Minibinder variants against a Nocardioides DUF402 domain-containing protein

The target was a DUF402 domain-containing protein from Nocardioides.

Target sequence: MSKWGGRAHWSFDGLLLGADAWGEWIGVRAGTVHERPGARFVSEVDTVTLAPRTGWYAATFHAPGLWASVYVDVATPPAWDGPVLRSVDLDLDVVRTAEGRVYVDDEDEFEEHRVALDYPADVVGAAREWCALVHEQVLAEAAPYDGHAQRWLAELARAHG

Starting binder sequence: GILEAPVVLFDENGNDRDAIISFYVGPDGSMAGYEVRSVETDENLTSYLDDSDAKHIFKKAVR

The two are predicted to dock like this:
Amino acid sequence: MSKWGGRAHWSFDGLLLGADAWGEWIGVRAGTVHERPGARFVSEVDTVTLAPRTGWYAATFHAPGLWASVYVDVATPPAWDGPVLRSVDLDLDVVRTAEGRVYVDDEDEFEEHRVALDYPADVVGAAREWCALVHEQVLAEAAPYDGHAQRWLAELARAHG
Amino acid sequence: GILEAPVVLFDENGNDRDAIISFYVGPDGSMAGYEVRSVETDENLTSYLDDSDAKHIFKKAVR
């Protein structure tokens, strides 16, 4: 079973379900422990995360029952470090709620951090570019945001259920 | 509205502290703020988590 480490802060176990034209799909079962030094909690629903072949993001799709159906983190491109998938969160997020509303989150935090942490110009440019592209794709329900992830959620349910 | 999730926090001595994180959700559905309280004592433990932590929990554990 492949492990999937969280961003620089949180770690949790995931299952590499497979890959398709979009990239690799990592499942996380409801009840999975998420840990960092000093804290832990348990995830509430099954999720699948797309680690894309190209792009500065990681897209998470939730099983029903959570407030959001799609949550896309703008981040450095996910990369394997042995059995651990790593990326660096760049603050910007694109969210689709269970009710269908789409928005970009944490733009002010991104602006504060890029100055305070001196983000390289190419990182800032990539983060903004991919945030905008993903925002438009989620709004338009373009693939893979068109229900494609349902097959991967079903695969997760069969893999250990 | 207000949404909640359980979380376990550890003090500097390694002792477990059961807590509830409460999220204040804005009109757009985003996380406007959060507060962490001990289940047992109702002590305010918000300083144990930062905004990044709260967002991660909000994303994965809140119904």

All structures were predicted, and each effect came from comparing computed interfaces rather than from measurement.

Step 1 made D28->N in a binder loop, where the aspartate had only grazed target R101. The mutation was predicted to be beneficial and was carried forward. N28 formed a backbone hydrogen bond with R101 and rested against target Y103, although binder R63 lost its salt bridge to target E44. The neutral amide may have let the loop settle closer.

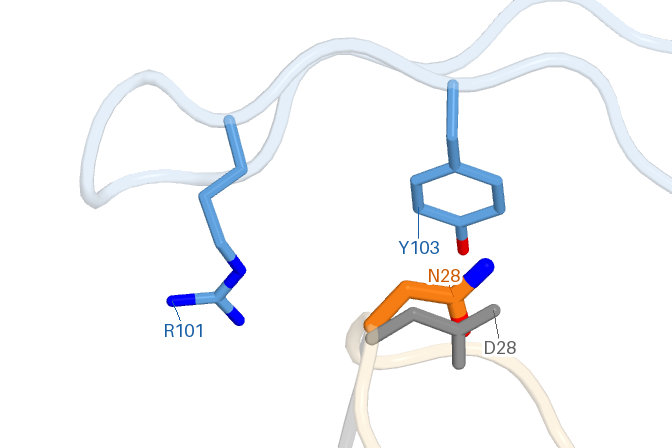
D28->N, with the old side chain in gray, the new one in orange and target R101 and Y103 in blue. Here and below, any dashes link polar atoms that lie close in one sampled model; the text counts only contacts that most of the models share.

Step 2 introduced L9->R in the binder's first strand, where leucine had lightly touched target G38 and A39. Predicted affinity fell. R9 made a backbone hydrogen bond with target R40 but brought like charges together, and binder F10 lost its backbone bond to G38. Repulsion probably disturbed the strand pairing.

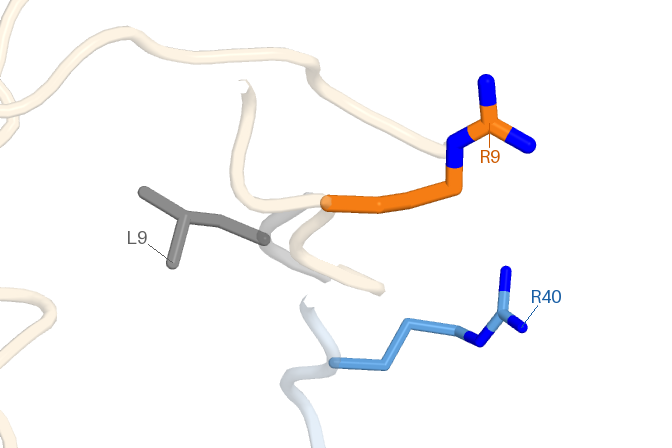
L9->R beside target R40, with the earlier binder overlaid on the new pose.

Step 3 combined N28->Y, L49->Q and K55->S. Binder loop residue N28 had contacted target R101 and Y103, loop residue L49 had brushed target R36 and A39, and helical K55 had formed salt bridges with target D93, D105 and D106. The predicted loss was large, and the binder could not be placed reliably. Removing the lysine from this acidic patch was a plausible cause, but its share could not be separated.

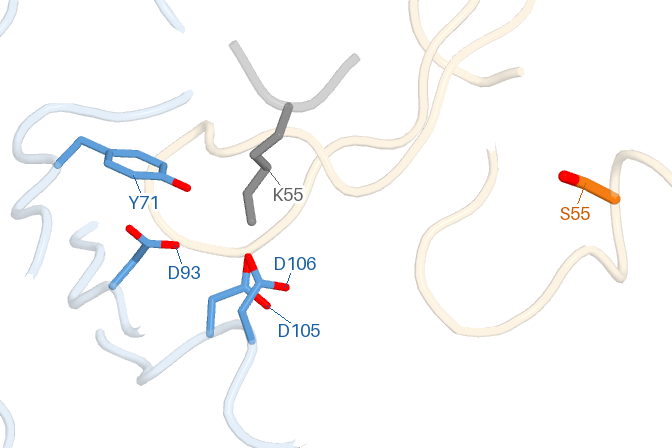
K55->S overlaid on the earlier pose, with target Y71, D93, D105 and D106.

Step 4 made F10->S in the first strand, where phenylalanine had lain across target G38, A39 and R40 with its backbone bonded to G38. The mutation was predicted to be neutral and was not retained. Serine kept the bond and packing at G38, suggesting that the backbone mattered more than the ring.

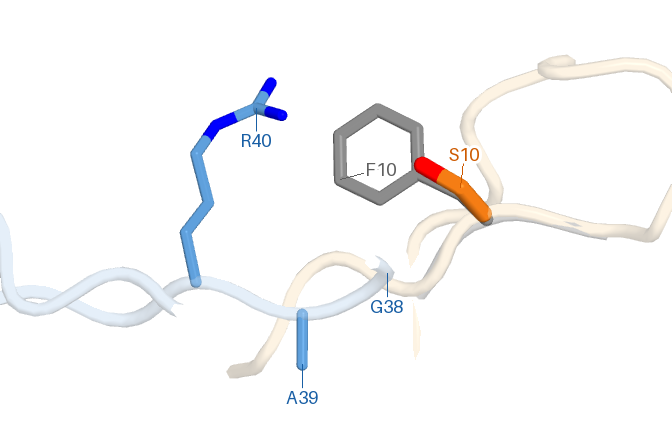
F10->S with target G38, A39 and R40.

Step 5 tested N28->Y alone, replacing the asparagine that met target R101 and Y103. The variant scored below the best design so far. Tyrosine only skimmed both residues and the backbone hydrogen bond disappeared, perhaps because the ring was too bulky for a close approach.

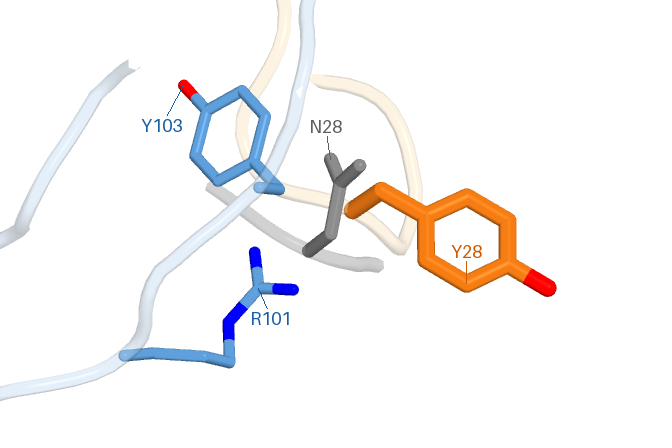
N28->Y with target R101 and Y103.

Step 6 combined V8->M, G29->L and D53->W. Binder strand residue V8 had paired with target R40, and loop residue G29 had grazed target W67, R101 and Y103. Helical D53 had hydrogen-bonded to target W10 and formed a salt bridge with target R36. Predicted affinity fell sharply, leaving no dependable model of the complex. Loss of the aspartate's polar contacts may have contributed, as may the added bulk at any of these sites.

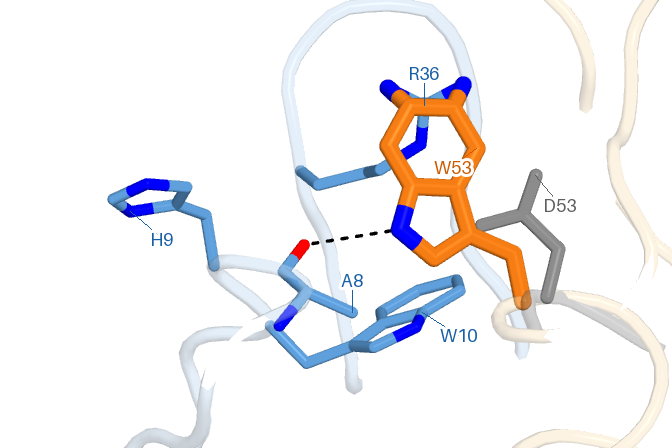
D53->W with target A8, H9, W10 and R36.

Step 7 made R63->M at the binder's C-terminus, where arginine had leaned on target W67 and shared a backbone hydrogen bond with target G65. Predicted affinity was essentially unchanged, and arginine was kept. Methionine made only glancing contact with target G65 and L66, so the terminal contacts appeared to contribute little.

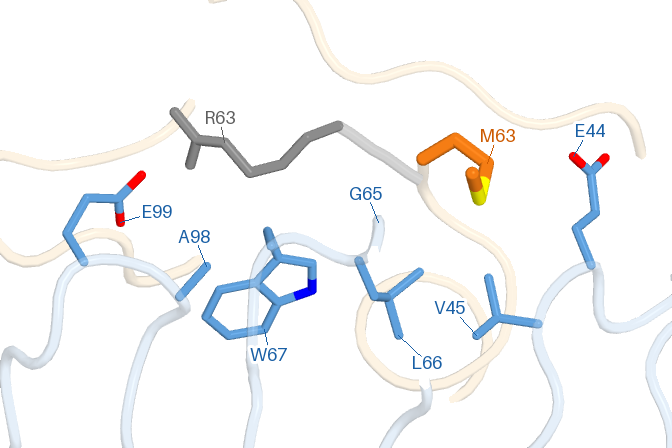
R63->M with target E44, G65, L66 and W67.

Step 8 introduced K59->E in the helix, where lysine had packed against target Y71 and formed a salt bridge with target D73. The mutation was predicted to be deleterious. Glutamate still reached Y71 but put a negative charge beside D73, probably turning attraction into repulsion.

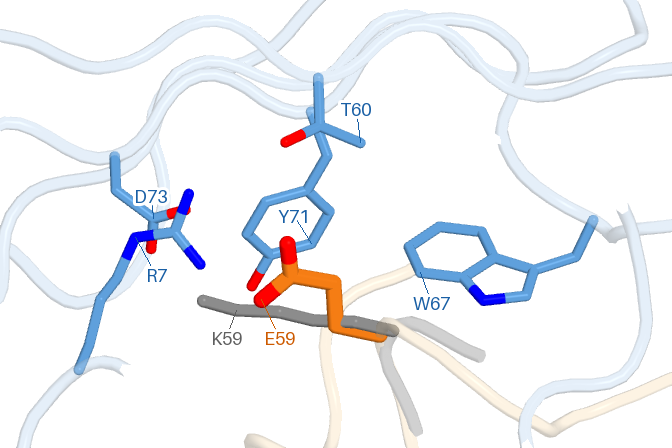
K59->E with target T60, Y71 and D73.

Step 9 made P6->D in the first strand, where proline had marginal contact with target F41 and E44. A predicted loss followed. Aspartate retained only a faint contact with F41, a change too small to explain the result.

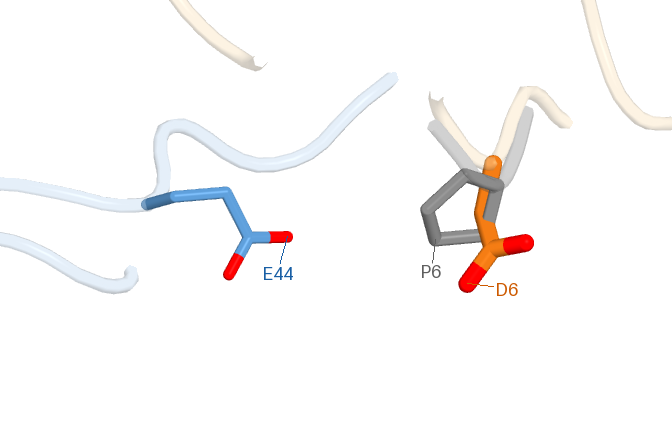
P6->D near target E44.

Step 10 tested I57->W at a helix position that had packed against target F41. The variant scored far below the best design so far. No reliable binding geometry emerged, and the indole was probably too large for the space beside F41.

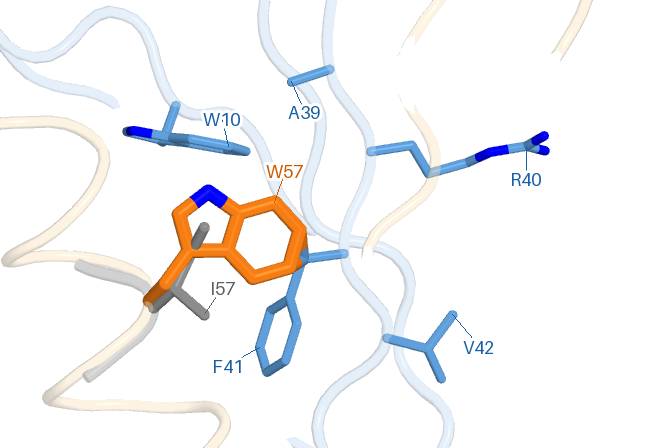
I57->W with target W10, A39, R40, F41 and V42.

Step 11 changed the same neighbor of target F41 through I57->N. This was predicted to be strongly deleterious, and the binder's placement was again uncertain. Taken with the tryptophan result, it suggested that the site needed both nonpolar character and moderate size.

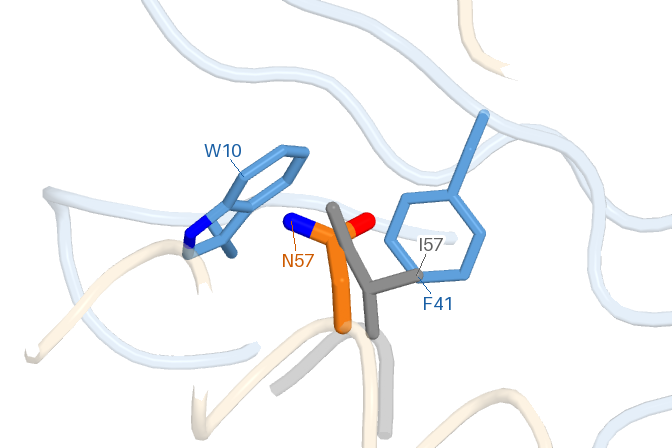
I57->N overlaid on the earlier pose, with target W10 and F41.

Step 12 made D53->I, replacing the helical aspartate that engaged target W10 and R36. Predicted affinity fell steeply, and the complex could not be modelled with confidence. Isoleucine's side chain could neither accept a hydrogen bond nor pair with arginine, which likely accounted for the loss.

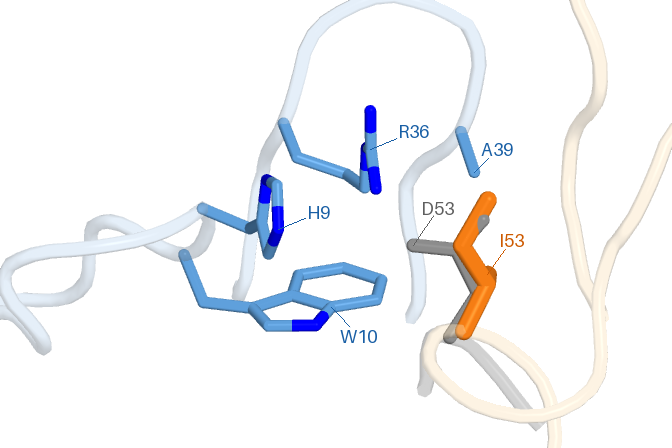
D53->I with target H9, W10, R36 and A39.

Step 13 introduced K60->H in the helix, where lysine had lain against target H34 and F41. The predicted gain was large, and the variant became the best design so far. Histidine kept those contacts and added target S43. Nearby, binder K59 gained packing and a hydrogen bond with target T60, and binder A61 formed a backbone hydrogen bond with target W67. The compact ring may have suited this aromatic surface better than a flexible charged chain, helping to seat the end of the helix.

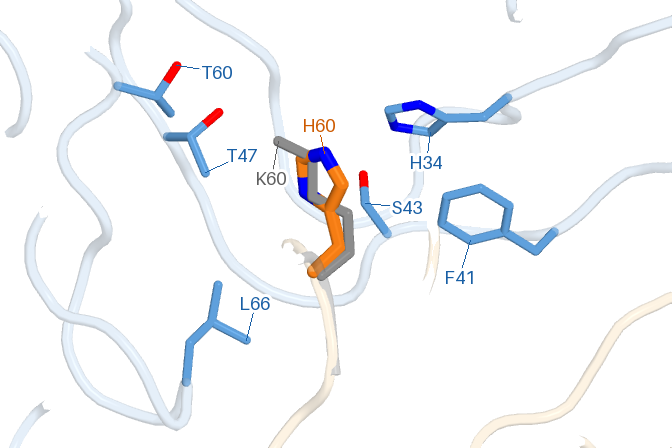
K60->H with target H34, F41, S43 and T60.

Step 14 combined F10->R, L49->D and R63->D. In the binder, F10 had covered target G38 to R40, L49 had grazed target R36 and A39, and R63 had contacted target G65 and W67. The result was a large predicted loss, with no trustworthy arrangement of the chains. The new arginine might have been repelled by target R40, but none of these mutations was tested alone.

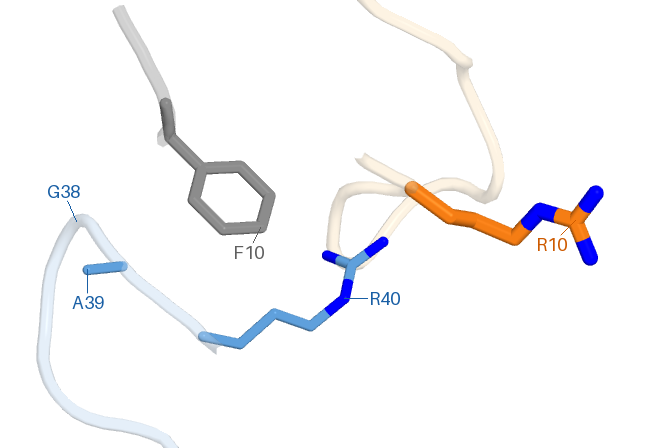
F10->R overlaid on the earlier pose, with target G38, A39 and R40.

Step 15 made K55->M at the helical lysine that paired with target D93, D105 and D106. Predicted affinity fell. Methionine only brushed target Y71, D105 and D106. Because it was similar in length, the missing positive charge was the likely cause.

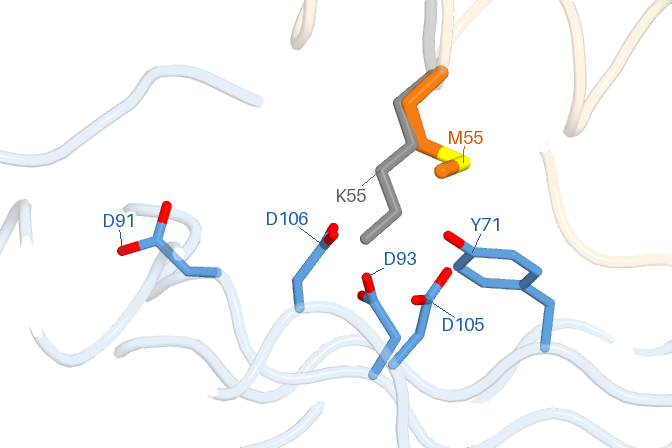
K55->M with target Y71, D91, D93, D105 and D106.

Step 16 tested V8->T in the first strand, where valine had packed against target R40 and bonded to its backbone. The variant scored below the best design so far. Threonine preserved both interactions, so the local contacts did not explain the result. Elsewhere, binder H60 gained a backbone bond with target E44, while binder L3 and H56 lost packing against target W67 and F12, respectively, and binder K59 lost its hydrogen bond to target T60.

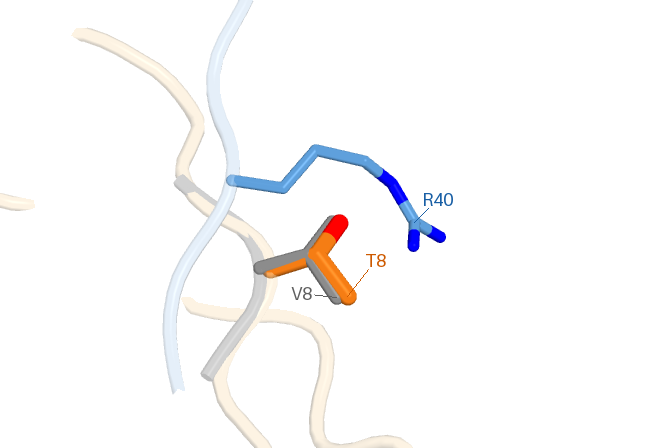
V8->T beside target R40.

Step 17 made F10->I, replacing the ring that lay over target G38, A39 and R40. The predicted effect was neutral, and phenylalanine stayed. Like serine, isoleucine kept only the backbone bond and packing at G38, while contacts gained and lost elsewhere appeared to balance.

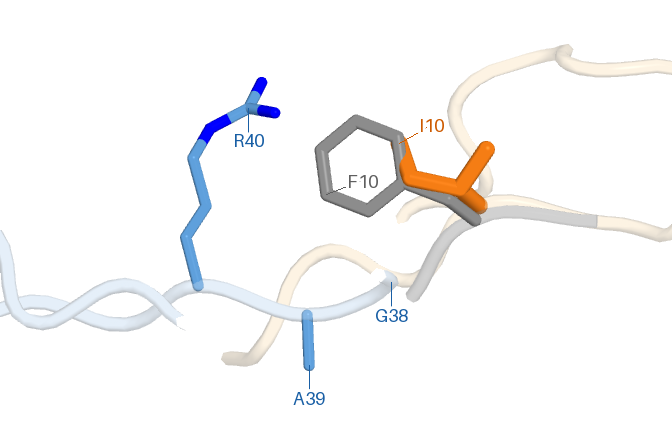
F10->I with target G38, A39 and R40.

Step 18 combined L3->K, F10->T and F58->Y. Binder strand residue L3 and helical F58 had both rested on target W67, F58 also through a backbone hydrogen bond, and F10 had spanned target G38 to R40. Predicted affinity rose, and all three mutations were retained. K3 made little contact with W67, T10 held on to G38, and Y58 preserved the phenylalanine's interactions. A backbone bond to W67 shifted from binder A61 to V62, binder H60 bonded to the backbone of target E44, and A61 met target F41, while binder R63 lost its bond to target G65. This resettling of the C-terminus may have produced the gain, which could not be assigned to any one mutation.

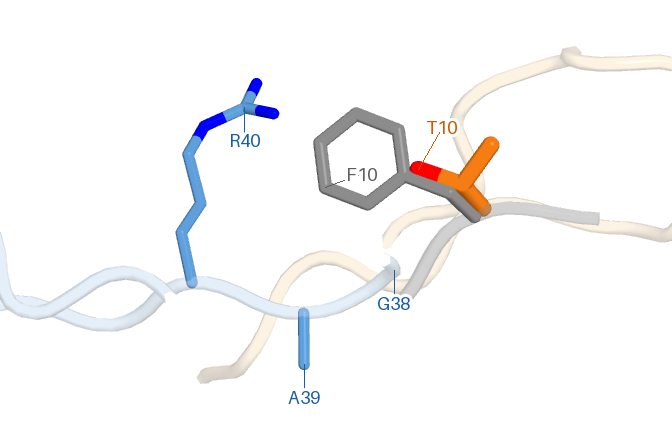
F10->T with target G38, A39 and R40.

The best design overall carried L3->K, F10->T, D28->N, F58->Y and K60->H. It scored far above the starting binder, and its interface was predicted with confidence.

Final binder sequence: GIKEAPVVLTDENGNDRDAIISFYVGPNGSMAGYEVRSVETDENLTSYLDDSDAKHIYKHAVR

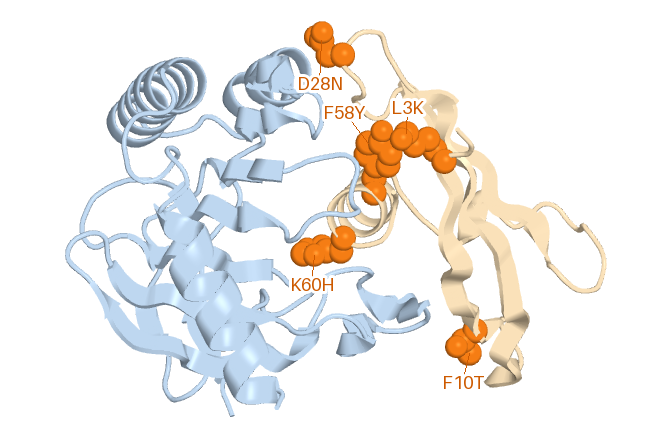
The final complex, with the target in pale blue, the binder in pale orange and side chains that differ from the start as orange spheres.

Overall, the predictions favored a binder that paired a strand with target G38 to R40 and laid a helix across target W10, H34, F41 and W67. In the helix, they favored aspartate at 53 for target W10 and R36, a medium-sized nonpolar residue at 57 for target F41, and histidine at 60 against target H34 and F41. Lysines were preferred at 55, facing the acidic patch around target D93 and D106, and at 59, facing target D73. Binder H56 and an aromatic residue at 58 also lined the interface, although their removal was not tested.

Outside the helix, the predictions preferred valine to threonine at binder position 8, and asparagine to aspartate or tyrosine at 28, whereas positions 10 and 63 tolerated the uncharged replacements tried. They disfavored like charges beside target R40 or D73, loss of charge at binder positions 53 or 55, a very bulky or polar residue at 57, and aspartate in place of binder P6.